Student: The target is the anti-anti-sigma regulatory factor from Jiangella: MSNDVAVQARDFGGCTILTVPGDLDAALADEIRWAASAAESRHVVVDLGRAGSVEPLAATVLVGLHQRIHARGGGVCVVTRDLGVRAQLERSAAGPAPRCYTEIGDALEASMSERQAGLARLA

The starting nanobody, numbered sequentially along its chain, is: QWQLVESGGGLVQAGGSLRLSCTASGFISDDVIMGWYRQTAGNEREWVAFITGDGRTHYADSVKGRFTISRDNAKNTVYLQMNSLKPEDTAVYYCAAYDHLSPESSWGQGTPVTVSS

Predicted complex (target, then binder):
């Protein structure tokens, strides 16, 4: 019997969706970083829809992930309805911050449209 | 747990129309996102359109204004109405679903669409 891995990764539209099962702590933030790195994706959606809080260290990890991917022409979009979570992420940024959306559809459209625009520029 | 079955593909002349259907067997939650992708040989799958559980629709720029996605929850079915078809729309079309409340994630078998000039 294995421990359930808390972060689930799925591909949808060429973007990697990382679904977080609850409040974002440092352990789950490390799982997000690992999953995003394993996928080698430049377009990541982190779904924090089940999170009511984010630890400050976890927010720093997520912002750092965004900034590393942003340097490669991509980024992280975050799904949350919680104003406190959004504020924590913004406070943690000393540079580009992840964009927050209240609905996963809006985050996915933004992420997939950015990916498609990037592919057209490289063509 | 559910499976996806696509239908409605075929051969059509440029300017024509086709309607694709994707039926899920089993339960689909209100939160499920269902969508269509397409793929040509040697290329990555390209997103086409998706519809969220609350009915909001999203389209890739290449199909906006020509394609319409819709869903009928009573039939567990999503539709892609494809109008003003162009030869570059030729591809295998796949239905996909994302439901963050369920571990099951699957693609349909694909339904080929050929648009002749």
């Amino acid at each position: 019997m294995s421990n359930d891995v808390a972060v689930q990764a799925r591909d949808f539209g060429g973007c990697t969706i990382l679904t977080v099962p609850g409040d974002l702590d440092a352990a789950l933030a490390d799982e997000i970083r690992w999953a995003a790195s394993a996928a080698e994706s430049r377009h990541v959606v982190v779904d924090l829809g089940r999170a009511g809080s984010v630890e400050p260290l976890a927010a720093t990890v997520l912002v750092g992930l965004h900034q590393r991917i942003h340097a490669r022409g991509g980024g992280v979009c975050v799904v949350t309805r919680d104003l406190g979570v959004r504020a924590q992420l913004e406070r943690s940024a000393a540079g580009p911050a992840p964009r927050c959306y209240t609905e996963i559809g809006d985050a996915l459209e933004a992420s997939m449209s950015e990916r498609q625009a990037g592919l057209a520029r490289l063509a | 747990q559910w499976q996806l079955v696509e239908s409605g593909g075929g051969l059509v002349q440029a300017g024509g129309s086709l309607r694709l259907s994707c039926t899920a067997s089993g339960f689909i939650s209100d939160d499920v996102i269902m969508g269509w992708y397409r793929q040509t040989a040697g290329n990555e799958r390209e997103w086409v359109a998706f519809i969220t559980g609350d009915g909001r629709t999203h389209y890739a720029d290449s199909v906006k204004g020509r394609f319409t996605i819709s869903r009928d929850n009573a039939k567990n079915t999503v539709y892609l109405q494809m109008n003003s078809l162009k030869p570059e729309d030729t591809a295998v079309y796949y239905c996909a679903a994302y439901d963050h409340l369920s571990p099951e994630s699957s693609w349909g078998q694909g339904t080929p669409v050929t648009v002749s000039s």

Tutor: Every structure and binding effect we discuss is computed rather than measured.

Student: After Pro103Val in CDR3, does the nanobody bind the target more or less avidly?

Tutor: More avidly, the predictions say. Proline offers only a backbone hydrogen bond to target Arg10. Valine keeps it and also packs against Gln8, Arg10 and Thr19, probably because its branched side chain suits this strand surface. Binder His100 also gains contact with target Ile104, and binder Leu101 a backbone hydrogen bond to Arg50. This mutant becomes the reference, the design we build on and compare against.

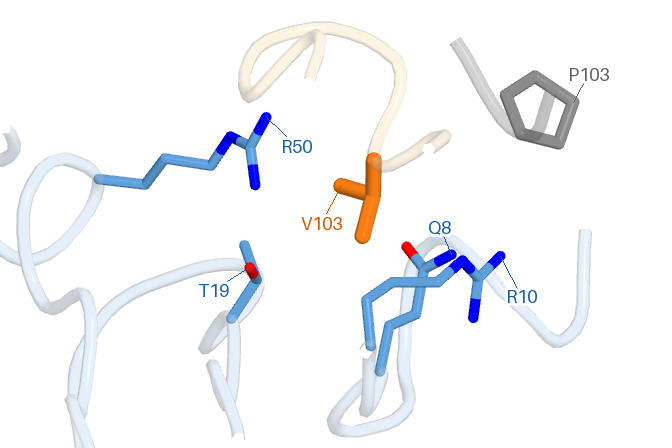
Pro103Val near target Gln8, Arg10 and Thr19, with the old binder laid onto the new pose, the old side chain gray, the new one orange and target residues blue. In every panel, a dashed line is a polar contact in that particular model; the description keeps to bonds found in a majority of the models.

Student: Is combining Ala97Val, Val103Leu and Ser105Tyr deleterious to binding?

Tutor: Yes, it is predicted to be deleterious. Leu103 keeps the backbone bond to target Arg10 but no longer packs against it, while Tyr105 now does. Position 97 only grazes target Phe12 either way. The larger residues may fit less well around Arg10, though no single mutation can be blamed.

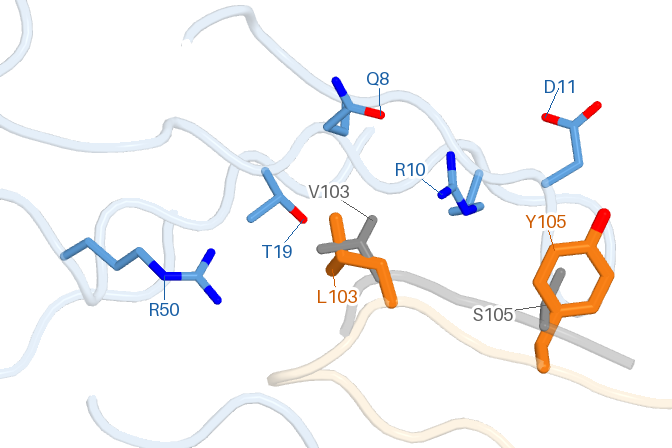
Val103Leu and Ser105Tyr with target Gln8, Arg10, Asp11 and Thr19.

Student: Do Asp54Ser, His58Arg and Val103Gly confer improved recognition?

Tutor: No, predicted recognition worsens greatly, and no reliable binding arrangement emerges. In the reference, Asp54 has no lasting contact, but His58 hydrogen-bonds to target Glu109, and Val103 supplies packing that glycine cannot. Losing either could matter.

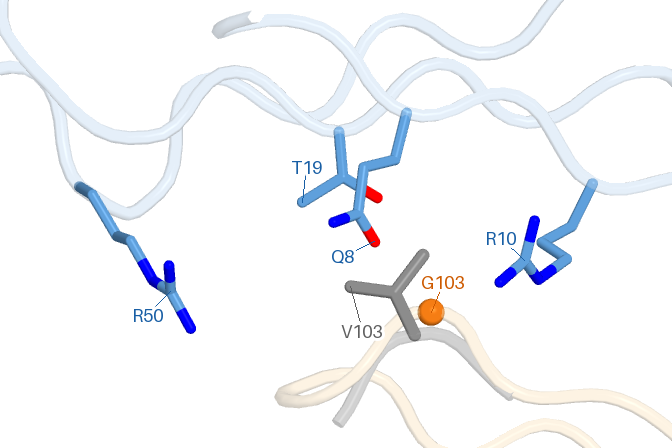
Val103Gly with target Gln8, Arg10 and Thr19.

Student: Would a mutant with Ile33Pro, His58Asn and Val103Leu bind better or worse than the reference?

Tutor: Far worse, by prediction, and its placement is too uncertain to read new contacts. All three original residues touch the target, Ile33 at Phe12. Proline might also distort the CDR1 backbone.

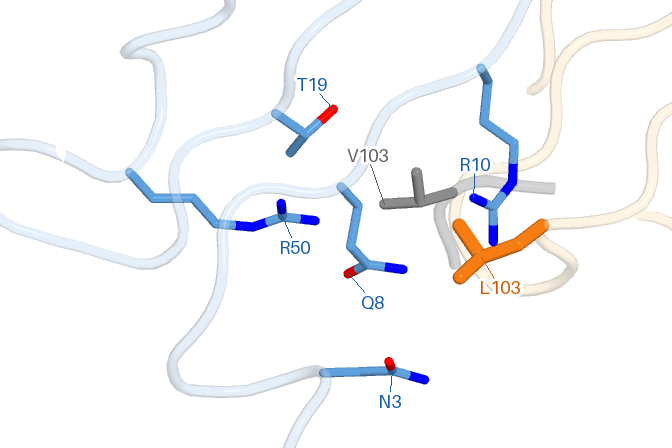
Val103Leu, laid onto the earlier design's pose, near target Gln8, Arg10 and Thr19.

Student: After Tyr98Arg alone, is binding more or less avid?

Tutor: Much less avid in the modelling, with no trustworthy pose. Tyr98 lies against target Arg10, Phe12 and Ile17. Arginine would remove the aromatic ring from that largely hydrophobic patch and bring a positive charge near Arg10, which plausibly explains the loss.

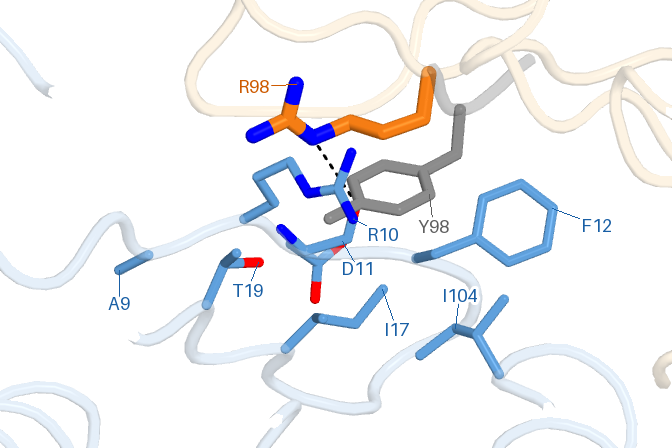
Tyr98Arg with target Arg10, Phe12, Ile17 and Thr19.

Student: Is Glu104Tyr deleterious?

Tutor: No, it is predicted to be neutral. Both side chains merely brush target Arg10, so this position seems to contribute little. Binder Tyr37 gains a hydrogen bond to the backbone of target Gly13 without evident benefit, and the reference stays.

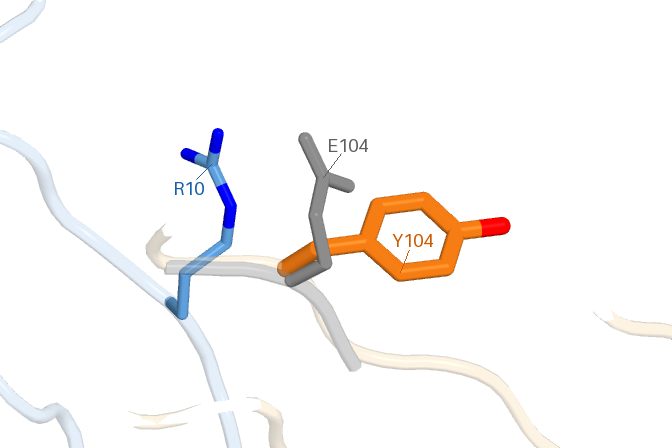
Glu104Tyr beside target Arg10.

Student: Do His58Tyr, His100Thr and Leu101Arg improve recognition?

Tutor: Yes, computed recognition improves. Tyr58 still rests on target Gly105 and Glu109, but also reaches Asp106, where its hydrogen bond now goes instead of to Glu109. Thr100 retains contact with target Ile104 and adds a backbone bond to Arg50, while position 101 keeps its own. The additions may help, but their shares cannot be separated. All three mutations carry forward.

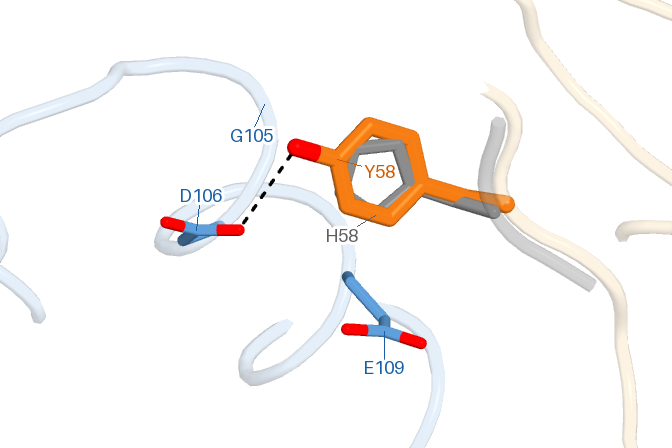
His58Tyr with target Gly105, Asp106 and Glu109.

Student: Would Ile28Leu, Met34Val and Tyr58Ala together bind better or worse than this new reference?

Tutor: Better, according to the predictions, although the contacts do not clearly say why. Positions 28 and 34 have no stable target contact before or after, and Ala58 touches only target Glu109, giving up the bond to Asp106. Elsewhere, binder Glu46 gains a hydrogen bond to target Gln116, and binder Asp54 no longer sits near the like charge of target Glu103. Perhaps the nanobody settles more comfortably. This mutant is now the reference.

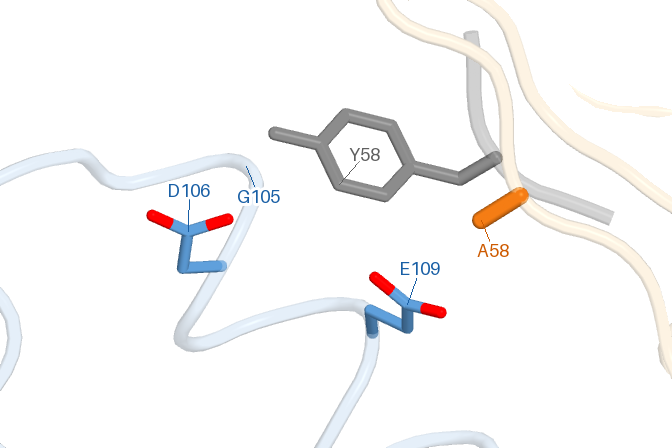
Tyr58Ala with target Gly105, Asp106 and Glu109.

Student: After Arg56Trp, Ala58Leu and Tyr98Arg, does it bind more or less avidly?

Tutor: Far less avidly, as modelled, and in a different pose. The salt bridge from Arg56 to target Asp106 disappears. Trp56 takes over the target patch of Arg10, Phe12 and Ile17 that Tyr98 covers in the reference, and position 58 moves from Glu109 to Phe12. Arg98 pairs with target Glu109 and hydrogen-bonds to Gln116, apparently without making up for the rearrangement.

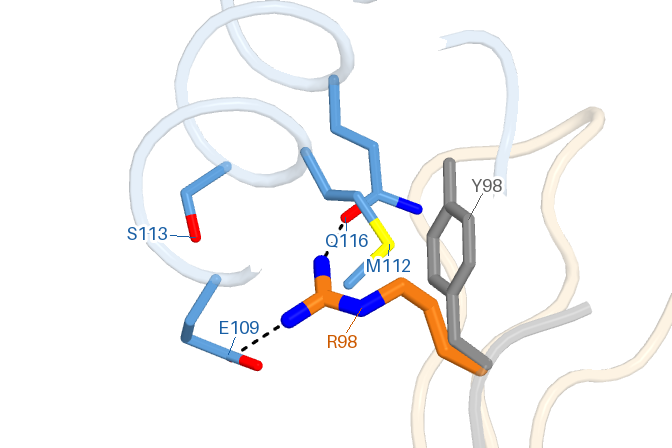
Tyr98Arg, with the old binder laid onto the new pose, near target Glu109, Met112 and Gln116.

Student: Is the set Arg56Lys, Ala96Leu and Thr100Ala deleterious?

Tutor: Yes, the predicted harm is large. Lys56 forms salt bridges with target Asp106 and now Glu109, and position 96 still meets Phe12. But Ala100 loses target Ile104, binder Arg101 loses its bond to Arg50, and binder Val103 leaves Gln8 and Thr19. A loosened CDR3 may outweigh the added charge pair.

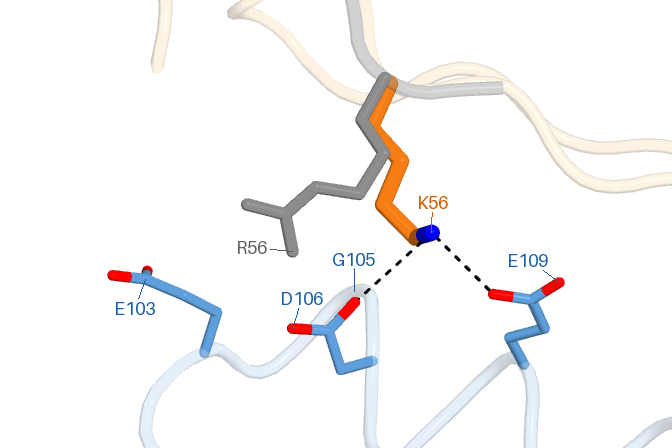
Arg56Lys with target Gly105, Asp106 and Glu109.

Student: Does Arg101Tyr confer improved recognition?

Tutor: No, predicted recognition is unaffected. This position bonds to target Arg50 through its backbone, which tyrosine can do equally well. A new salt bridge from binder Glu104 to target Arg10 brings no clear gain, so Arg101 stays.

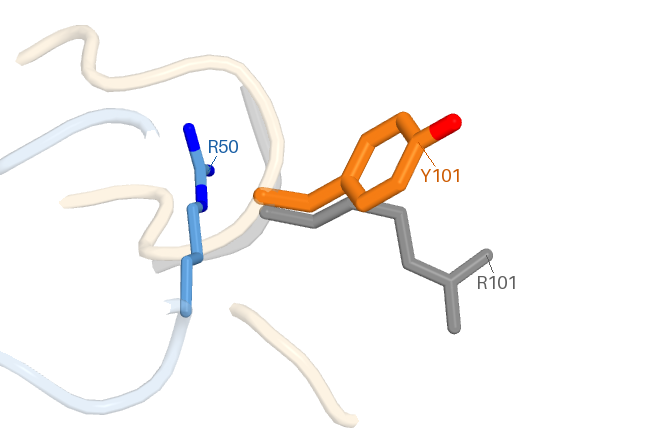
Arg101Tyr beside target Arg50.

Student: Would the Arg56Asn, Tyr98Phe and Glu104Pro mutant bind better or worse?

Tutor: It is expected to bind far worse than the reference. Neutral Asn56 loses the salt bridge to target Asp106. Phe98 keeps the ring contacts and adds target Ile104, but lacks the hydroxyl that bonds to Thr19. Pro104 gives up a marginal contact with target Arg10, and binder Val103 and Glu46 also lose contacts. Any of these could contribute.

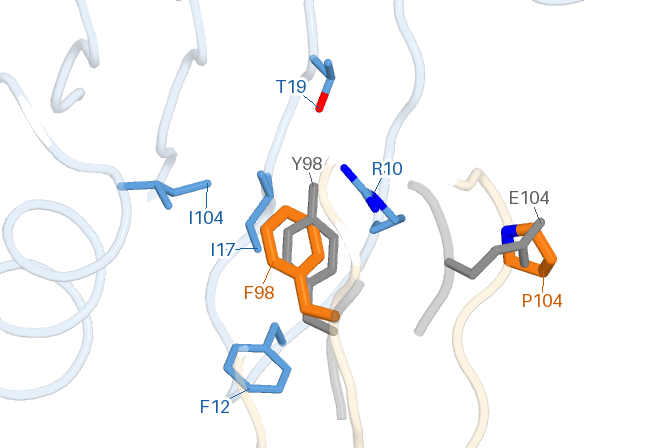
Tyr98Phe and Glu104Pro with target Arg10, Phe12, Ile17 and Thr19.

Student: After Ile33Leu, is binding more or less avid?

Tutor: Less avid, the computation suggests. Both residues lean on target Phe12, so the contacts do not explain it. Isoleucine branches closer to the backbone, and that shape may fit better here.

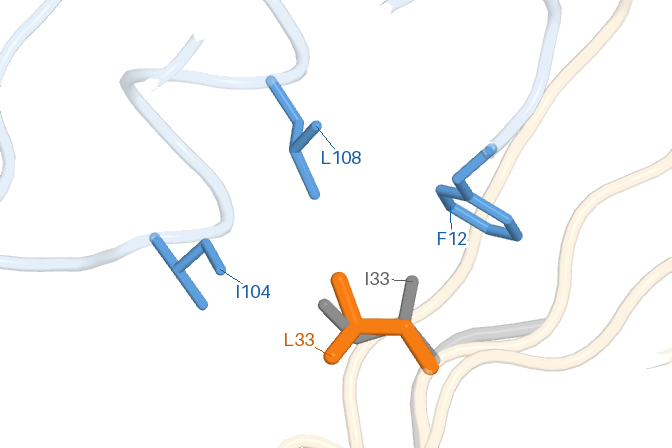
Ile33Leu with target Phe12, Ile104 and Leu108.

Student: Are Phe50Met, Tyr98Leu and Thr100Leu deleterious together?

Tutor: Yes, severely so in the predictions. Met50 keeps target Leu108 and Met112 but loses Gly105 and Glu109. Leu98 loses target Ile17 and the bond to Thr19, while Leu100 still touches Ile104. The aromatic rings probably cover surface that these aliphatic replacements cannot.

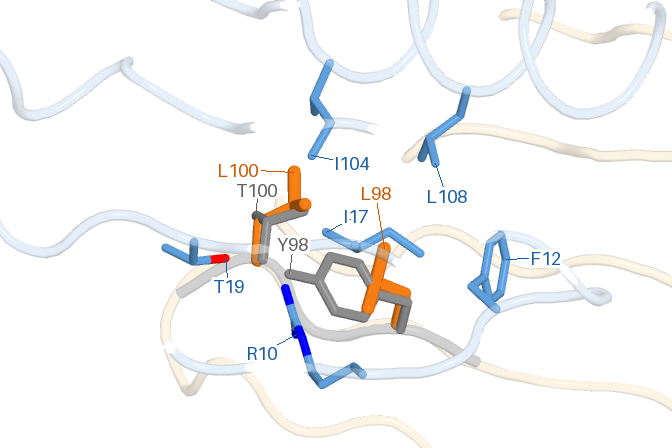
Tyr98Leu and Thr100Leu with target Phe12, Ile17, Thr19 and Ile104.

Student: Do Ile33Tyr, Arg56Lys and Tyr98Trp improve recognition?

Tutor: No, modelled recognition worsens sharply. Tyr33 shifts from target Phe12 to Ile104 and Leu108. Trp98 reaches those residues too, but loses the Thr19 bond, and Lys56 again pairs with target Asp106 and Glu109. Binder Ala96, Thr100 and Arg101 all lose contacts, suggesting that the bigger rings crowd CDR3.

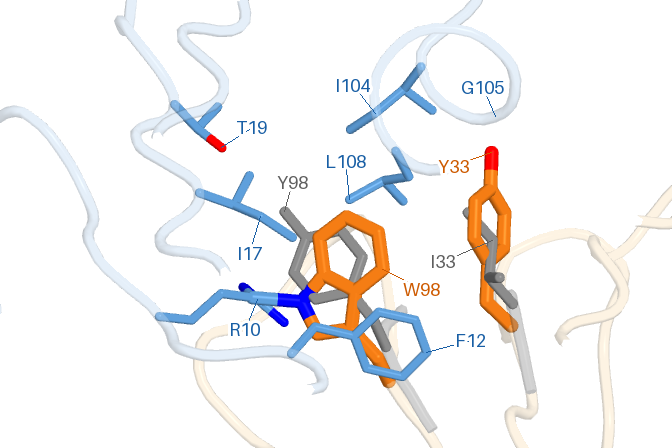
Tyr98Trp and Ile33Tyr with target Phe12, Thr19, Ile104 and Leu108.

Student: Would a mutant carrying Ile33Thr, Arg56Thr and Ala97Met bind better or worse?

Tutor: Far worse is the prediction, with no dependable structure for the complex. Threonine would offer target Phe12 less hydrophobic surface at position 33 and Asp106 no countercharge at 56. Methionine adds bulk where Ala97 scarcely reaches Phe12. These remain possible causes only.

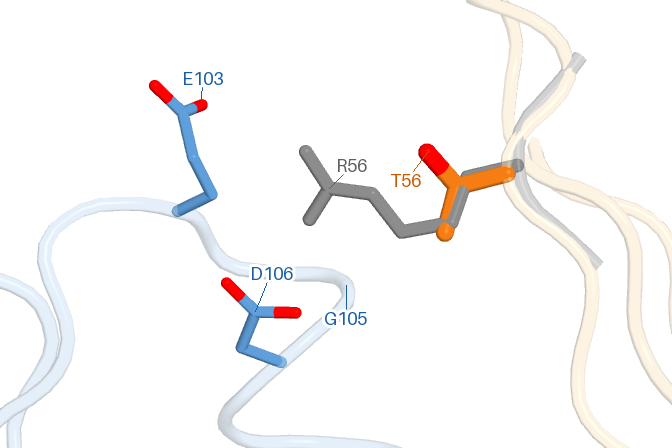
Arg56Thr, laid onto the earlier design's pose, near target Glu103, Gly105 and Asp106.

Student: After Ile33Leu, Ala96Ile and Ser105Gln, does the nanobody bind more or less avidly?

Tutor: Much less avidly, by computation. Positions 33 and 96 still meet target Phe12, and Gln105 keeps the bond to the Asp11 backbone while adding contact with Arg10. However, binder Glu44, Arg45 and Glu46 lose their polar links to target Arg115 and Gln116. Ile33Leu is unfavorable alone, and the added bulk may also shift the framework away from the target helix.

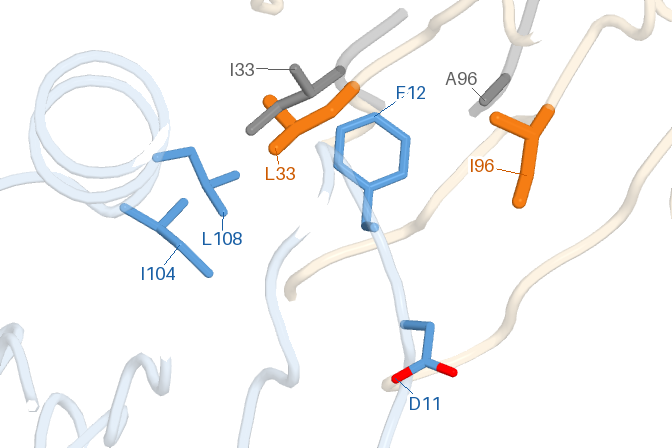
Ile33Leu and Ala96Ile with target Asp11, Phe12, Ile104 and Leu108.

Student: Is combining Thr52His, Thr100Arg and Ser105Glu deleterious?

Tutor: No, the predicted effect is neutral. His52 makes fuller contact with target Gly105, and Arg100 adds a salt bridge to Asp47. Glu105 trades the bond to target Asp11 for packing against Arg10, and binder Ile33 loses Phe12. Gains and losses may cancel, and the reference stays.

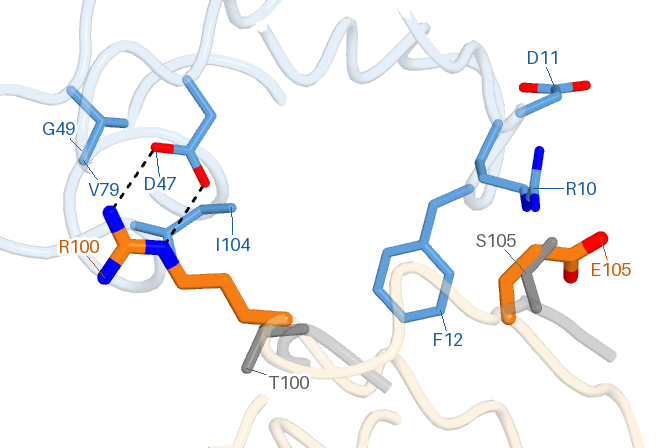
Thr100Arg and Ser105Glu with target Arg10, Asp11, Asp47 and Ile104.

Student: Which design comes out best overall?

Tutor: The one carrying Ile28Leu, Met34Val, His58Ala, His100Thr, Leu101Arg and Pro103Val. It is predicted to bind far better than the start, with a confidently modelled interface: QWQLVESGGGLVQAGGSLRLSCTASGFLSDDVIVGWYRQTAGNEREWVAFITGDGRTAYADSVKGRFTISRDNAKNTVYLQMNSLKPEDTAVYYCAAYDTRSVESSWGQGTPVTVSS

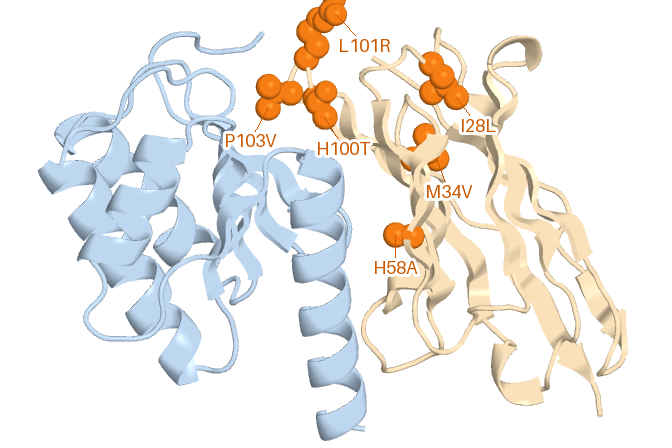
The whole final complex, with the target pale blue, the binder pale orange and side chains that differ from the start as orange spheres.

Student: So what does this target want from a binder?

Tutor: On the target's strands, the predictions favor closely fitted packing. Binder Tyr98 supplies a ring for Arg10, Phe12 and Ile17 and a hydroxyl for Thr19. Branched Val103 covers target Gln8 and Thr19, while Ile33 and small Ala96 meet Phe12. Binder positions 101 and 103 add backbone hydrogen bonds, and Ser105 bonds to target Asp11.

Along the target's helical surface, they favor aromatic Phe50 and Trp47 against Met112, positive Arg56 opposite Asp106, and polar framework residues 44 to 46 facing Arg115 and Gln116. Alanine suffices at binder position 58, and positions 101 and 104 each tolerate tyrosine.

The predictions argue most directly against arginine at binder position 98, leucine at 33 and proline at 103. Other replacements of Tyr98, changes to Arg56 or Phe50, and extra bulk at 96 also look best avoided, though that evidence comes only from combined mutations.